Tuning an antibody Fv against a plant pentacotripeptide-repeat protein

The starting design is an antibody Fv of 230 residues that sits with loops from both its heavy chain (HC) and its light chain (LC) against a largely helical surface. Its target is the pentacotripeptide-repeat region of a PRORP domain-containing protein from Mesangiospermae. All structures and binding effects here are computed, not measured.

Target sequence: MVKDLDKENLVPNASTFSALIAGQCVRNNSERAFLVYRSMVRSGFSPNENTFQMLVSAFCKNDDFDGAVQVLRDMMDRFMTPDSSILSEVCSGLCRCGRKQLALKLCSEMEAKRLLPQGFDREKIVITSHENETSNLTC

Starting design: VH: QVQLQQPGTELVNPGASLKMSCKTSGYTFTDHNMHWVKQTPGQGLEWIGAIDPEIGDTSYSQKFKGKATLTTDTSSSTAYMQLSSLTSEDSAVYYCARDKLLTIYYWGQGTSVTVSS VL: QIVLTQSPSSLAVSVGEKVTLSCKSSQSLLYNDENINDLAWYQQKSGRSPKLLLHWRGIQASGVPDRFTGSGSGTDFTLTISSVKAEDLAVYYCQQADFPSSTFGGGTKLEIK

Numbering runs sequentially along each chain and follows no antibody scheme. Binder residues carry HC or LC, and unprefixed residues belong to the target.

At the start, HC Thr30, HC Asp31, HC Asn33 and HC Asp52 gather around the target's Arg32, while HC Leu101 nestles against a patch that includes Phe34 and Phe59. The light chain supplies complementary charges: LC Glu34 pairs with Arg78, LC Asp38 with Arg38, LC Asp98 with Arg42, and LC Arg57 with Asp74 and Asp77. Each variant is built on the best design so far, called the working design, and compared with it.

The combination of HC Asp31Tyr, LC Trp56Tyr and LC Ser62Asp is worth a look, because it is predicted to impair binding severely. Beforehand, HC Asp31 hydrogen-bonds to Asn29, LC Trp56 rests on Gln70, and LC Ser62 only grazes Asp66 and Cys139. The variant cannot be placed reliably on the target, so there are no new contacts to tell us which change is responsible.

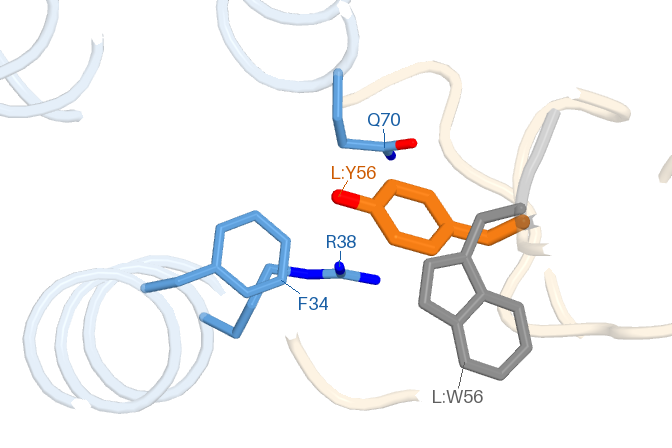
LC Trp56Tyr is overlaid on the earlier pose near Phe34, Arg38 and Gln70, with the old side chain gray, the new one orange and target residues blue. The close-ups each come from a single predicted structure, whose polar contacts are dashed; the text follows the consensus of the predictions, so the two can differ.

Computed against the working design, HC Asp31Asn with LC Tyr31His and LC Asn32Glu comes out negative for binding. The neutral HC Asn31 loses the hydrogen bond to Asn29, and the links from HC Asn33 to Arg32 and from HC Glu54 to Arg27 also go. LC His31 gains a hydrogen bond to Arg42, while LC Glu32 finds no lasting partner. The heavy-chain losses may outweigh that gain.

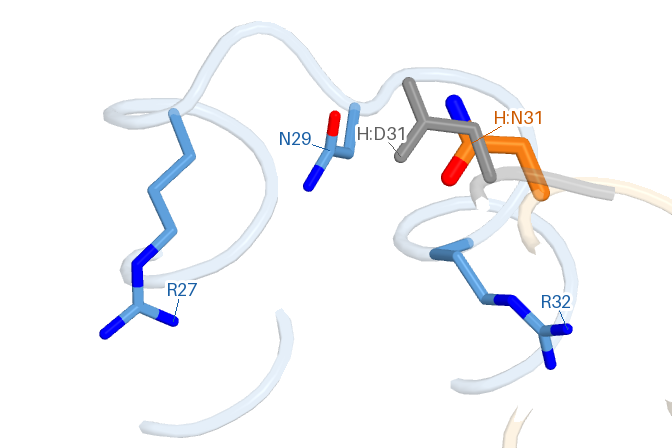
HC Asp31Asn is shown with the target's Arg27, Asn29 and Arg32.

The LC Glu34Asp variant, set against the working design, is a stronger predicted binder. This CDR-L1 acid becomes one methylene shorter, keeps its salt bridge to Arg78 and now also lies against that residue. Nearby, LC Ile36 comes into contact with Arg38 and Asp74, which suggests that the shorter side chain lets the loop settle closer. The change is carried forward.

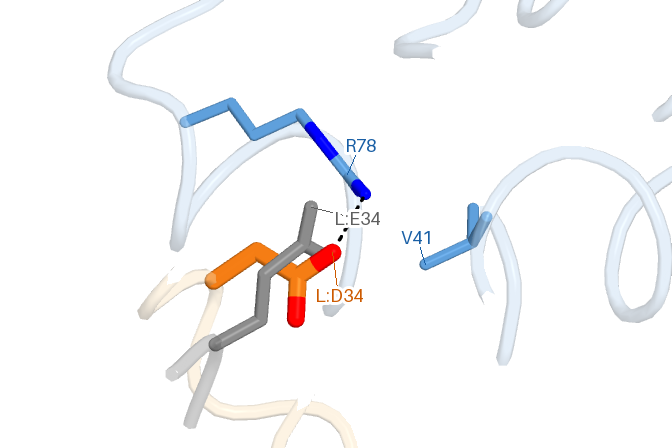
LC Glu34Asp is shown with the target's Val41 and Arg78.

It would seem that LC Tyr31Gln, LC Asp34Val and LC Phe99Val together leave predicted affinity much lower. LC Gln31 only brushes Arg42, where the tyrosine lay against it, and LC Val34 still meets Arg78 but cannot form a salt bridge. In CDR-L3, LC Val99 makes marginal contact with Arg42 where the phenylalanine had no steady partner. The pose shifts, and heavy-chain hydrogen bonds to Arg32 are lost. Removing both a ring and a charge from CDR-L1 is a plausible cause.

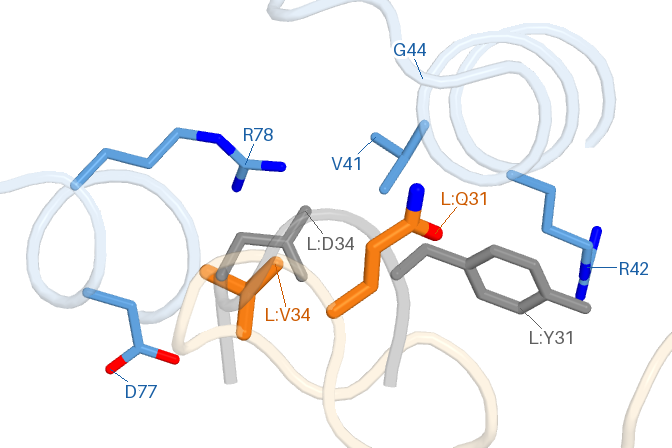
LC Asp34Val and LC Tyr31Gln are shown with Val41, Arg42, Gly44, Asp77 and Arg78.

HC Ile104Gln deserves attention, because it is predicted to impair binding greatly. Neither side chain holds a contact with the target from this CDR-H3 position, yet the antibody adopts a different pose. Direct contacts do not explain the result.

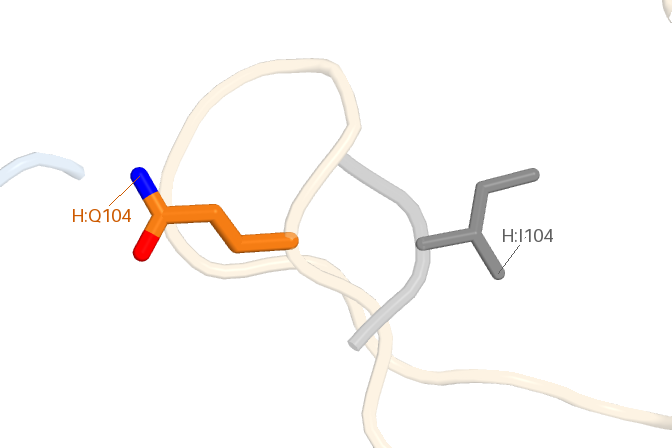
HC Ile104Gln is shown with the old binder overlaid on the new pose and no target residue close enough to draw.

For HC Asp31Glu, HC Ser59Thr and LC Trp56Phe, the computed outcome against the working design is strongly negative. HC Glu31 keeps the charge but loses the contacts with Asn29 and Arg32. LC Trp56 by now touches Phe34 and hydrogen-bonds to Gln70, whereas phenylalanine, smaller and lacking the indole NH, holds neither. HC position 59 has no steady contact before or after. The pose shifts, and either the longer acid or the smaller ring could be responsible.

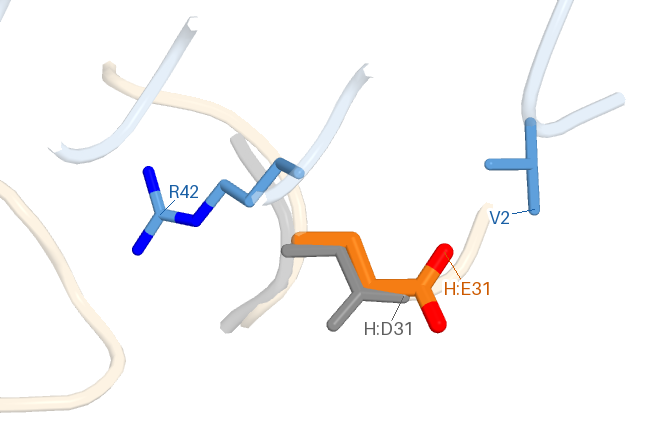
HC Asp31Glu is shown with Val2 and Arg42, the old binder overlaid on the new pose.

The variant with LC Tyr31His and LC Ile59Leu, set against the working design, is predicted to bind more strongly. Histidine keeps a ring against Arg42 and adds a hydrogen bond, while leucine in CDR-L2 leans on Arg73 as isoleucine did. The CDR-L1 contacts rearrange: LC Asp33 meets Val41 and Arg42, LC Asp34 touches Val41 and trades its Arg78 salt bridge for one with Arg42, and LC Ile36 releases Arg38 and Asp74. The same histidine appeared earlier in a losing combination, so its hydrogen bond does not guarantee a gain. Both changes are kept, and they share the credit.

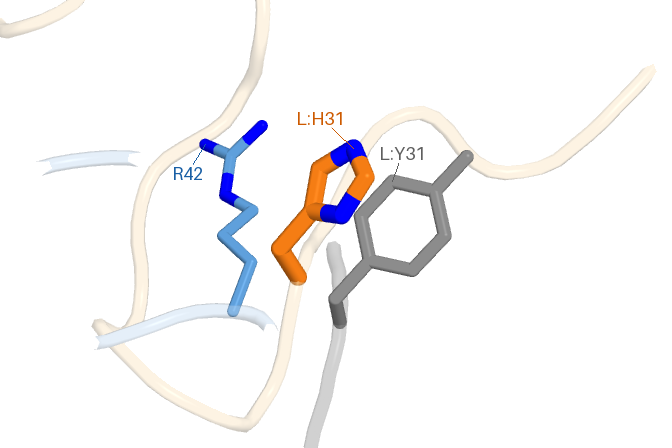
LC Tyr31His is shown with Arg42, the old binder overlaid on the new pose.

It would seem that HC Asp99Thr leaves predicted affinity about where it was. Threonine removes a CDR-H3 negative charge that sat close to Glu31, which ought to help, and CDR-L2 picks up contacts. However, HC Asp31 loses its hydrogen bond to Asn29 and HC Lys100 its salt bridge to Asp66, so the effects may cancel. The change is not adopted.

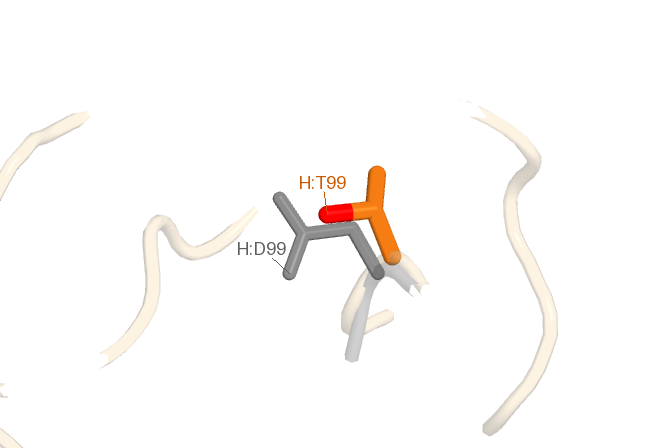
HC Asp99Thr is shown with no target residue close enough to draw.

LC Asn32Ser is worth a look, because it hardly moves predicted binding. Neither residue engages the target steadily from this spot in CDR-L1, which probably explains the tolerance, although some contacts elsewhere lapse. The working design stays as it is.

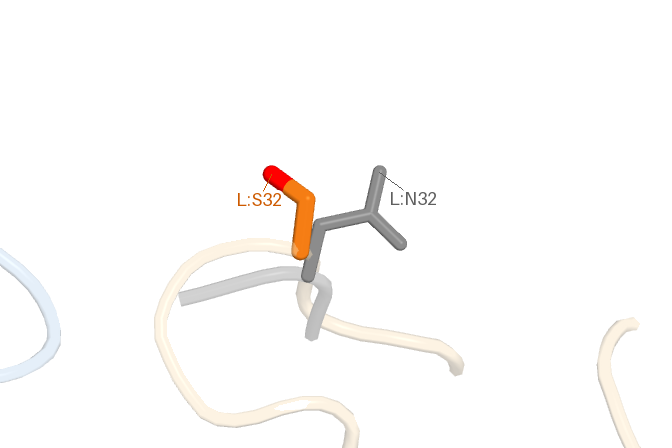
LC Asn32Ser is shown with no target residue within drawing range.

Computed against the working design, HC Tyr106Arg with LC Arg57Leu and LC Phe99Leu is strongly negative for binding. LC Leu57 gives up the salt bridges to Asp74 and Asp77, and LC Leu99 loses the contact that phenylalanine now makes with Leu35. HC position 106 has no stable partner either way. The pose shifts. Losing the positive charge opposite an acidic patch is a likely contributor, though it is not tested alone.

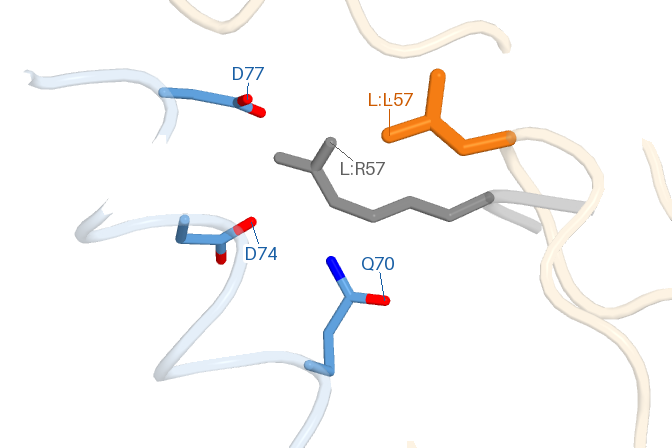
LC Arg57Leu is shown with the target's Gln70, Asp74 and Asp77.

The variant carrying HC Leu101Phe, LC Asp34Tyr and LC Ile36Leu is a far weaker predicted binder than the working design. HC Leu101 had fitted against Phe34, Phe59, Asp66 and Gly67, LC Asp34 had paired with Arg42, and LC Ile36 had only skimmed that arginine. No dependable pose emerges afterwards. Phenylalanine may be too bulky for the leucine's site, and tyrosine cannot supply the acid's charge, but both explanations are inferences.

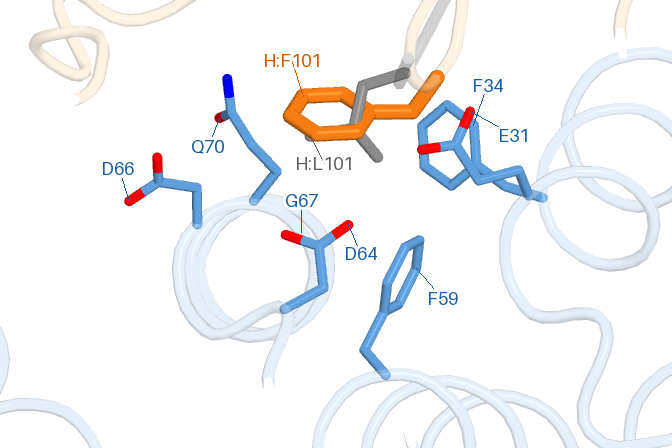
HC Leu101Phe is shown with Glu31, Phe34, Phe59, Asp64, Asp66, Gly67 and Gln70.

It would seem that LC Asp38Val leaves predicted affinity lower. The aspartate, at the end of CDR-L1, bridges Arg38 and Arg42, which lie about a helical turn apart. Valine cannot pair with either, and it ends up against Leu20 in a different pose. Because this change comes alone, it points directly to the aspartate as an anchor.

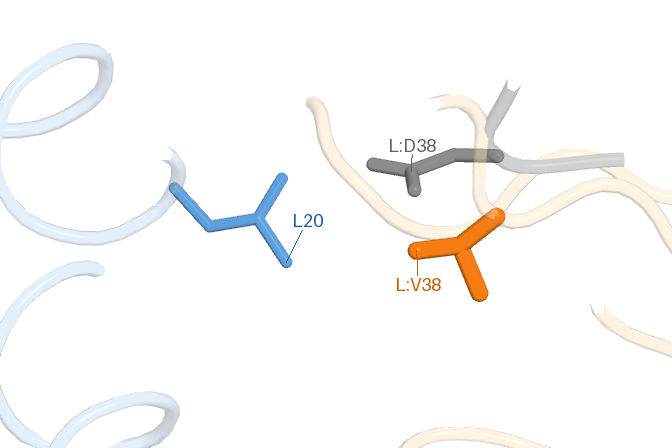
LC Asp38Val is shown with Leu20, the old binder overlaid on the new pose.

LC Asp38Thr merits a look, because it is predicted to impair binding severely. Again the salt bridges vanish and the new residue meets Leu20 in a different pose. A hydroxyl apparently cannot stand in for the carboxylate, which suggests that charge matters here more than polarity. The contacts do not show why threonine fares worse than valine.

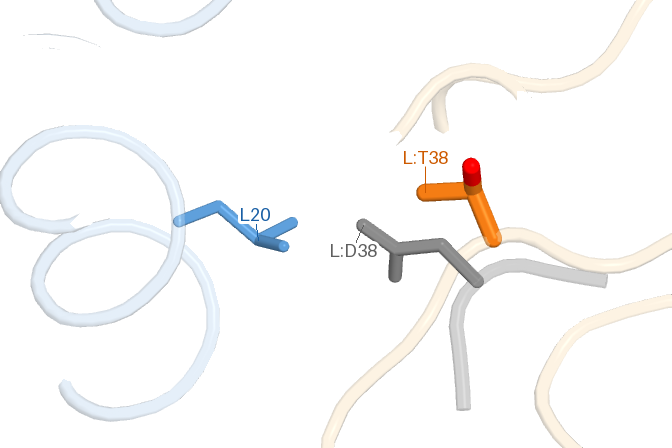
LC Asp38Thr is shown with Leu20, the old binder overlaid on the new pose.

For HC Asp31Leu with LC Asp34Ser, the computed outcome against the working design is strongly negative. The first change removes the acid that hydrogen-bonds to Asn29, and the second removes the acid paired with Arg42. The resulting pose is too uncertain to read. Weakening the polar contacts of both chains at once may be more than this arginine-rich surface tolerates.

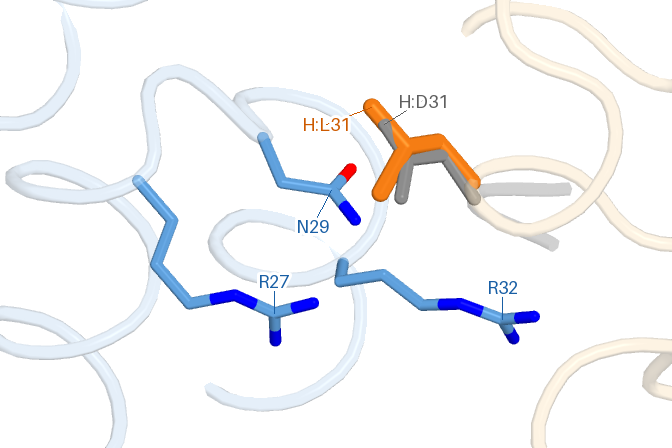
HC Asp31Leu is overlaid on the earlier pose beside Arg27, Asn29 and Arg32.

The HC Asp52Asn variant, set against the working design, is predicted to be a roughly equivalent binder. In CDR-H2, a salt bridge to Arg32 becomes a hydrogen bond to the same residue, so a neutral partner of similar shape seems to suffice here. The working design keeps its aspartate.

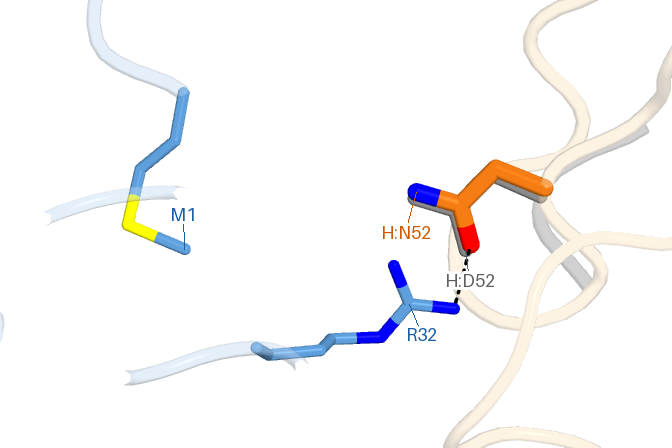
HC Asp52Asn is shown with the target's Met1 and Arg32.

It would seem that HC Ile55Asp, HC Asp99Thr and HC Ile104Gln together leave predicted affinity higher. Where HC Ile55 only grazed Asp4, the new CDR-H2 aspartate forms a salt bridge with Lys3, and HC Asp52 joins it. HC Thr99 rests against Glu31 without the former like charge, HC His32 gains a hydrogen bond to that glutamate, and HC Gln104 just reaches Asp66. Alone, the threonine was neutral and the glutamine was very damaging in an earlier background. The Lys3 pairing is therefore an attractive explanation, but no variant isolates it. All three changes are kept.

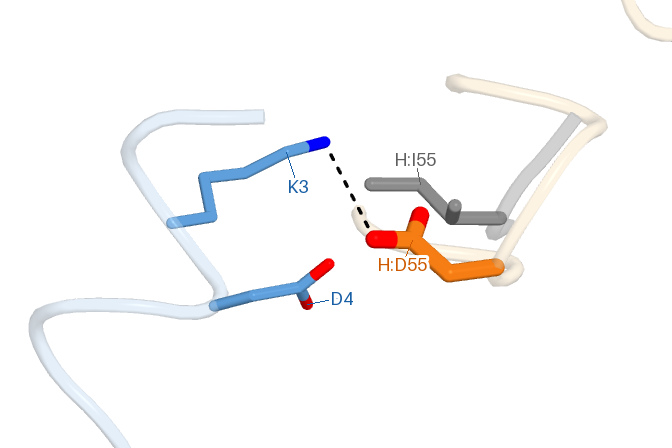
HC Ile55Asp is shown with the target's Lys3 and Asp4.

This variant is the best design overall, with a confidently modelled interface and far better predicted binding than the start. It carries HC Ile55Asp, HC Asp99Thr, HC Ile104Gln, LC Tyr31His, LC Glu34Asp and LC Ile59Leu.

Final design: VH: QVQLQQPGTELVNPGASLKMSCKTSGYTFTDHNMHWVKQTPGQGLEWIGAIDPEDGDTSYSQKFKGKATLTTDTSSSTAYMQLSSLTSEDSAVYYCARTKLLTQYYWGQGTSVTVSS VL: QIVLTQSPSSLAVSVGEKVTLSCKSSQSLLHNDDNINDLAWYQQKSGRSPKLLLHWRGLQASGVPDRFTGSGSGTDFTLTISSVKAEDLAVYYCQQADFPSSTFGGGTKLEIK

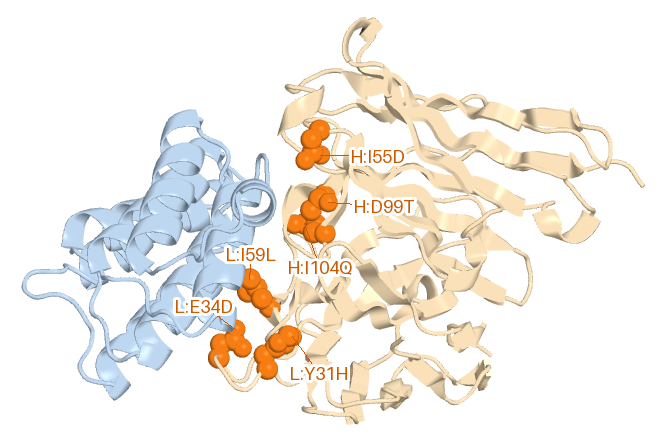
The whole final complex is shown with the target pale blue, the binder pale orange and the side chains that differ from the start as orange spheres.

The predictions favor a binder that matches the target's charges patch by patch. The clearest evidence is for aspartate at LC 38, facing Arg38 and Arg42, and for aspartate over glutamate at LC 34. Combined changes also support histidine at LC 31 against Arg42, aspartate at HC 31 beside Arg27 and Asn29, an acid at HC 55 for Lys3, a neutral residue at HC 99 next to Glu31, and arginine at LC 57 for Asp74 and Asp77. Among these polar contacts, the favored design places leucine at HC 101 against Phe34 and Phe59, tryptophan at LC 56 and leucine at LC 59 around Gln70, and phenylalanine at LC 99 against Leu35.

Serine at LC 32 and asparagine at HC 52 appear tolerated. The predictions argue most directly against removing the charge at LC 38. With less certainty, because the changes came in groups, they also disfavor replacing HC Asp31, neutralizing LC 34 or LC 57, shrinking the aromatic side chains at LC 56 or LC 99, and enlarging HC 101. Glutamine at HC 104 is supported only in the company of the changes it was kept with.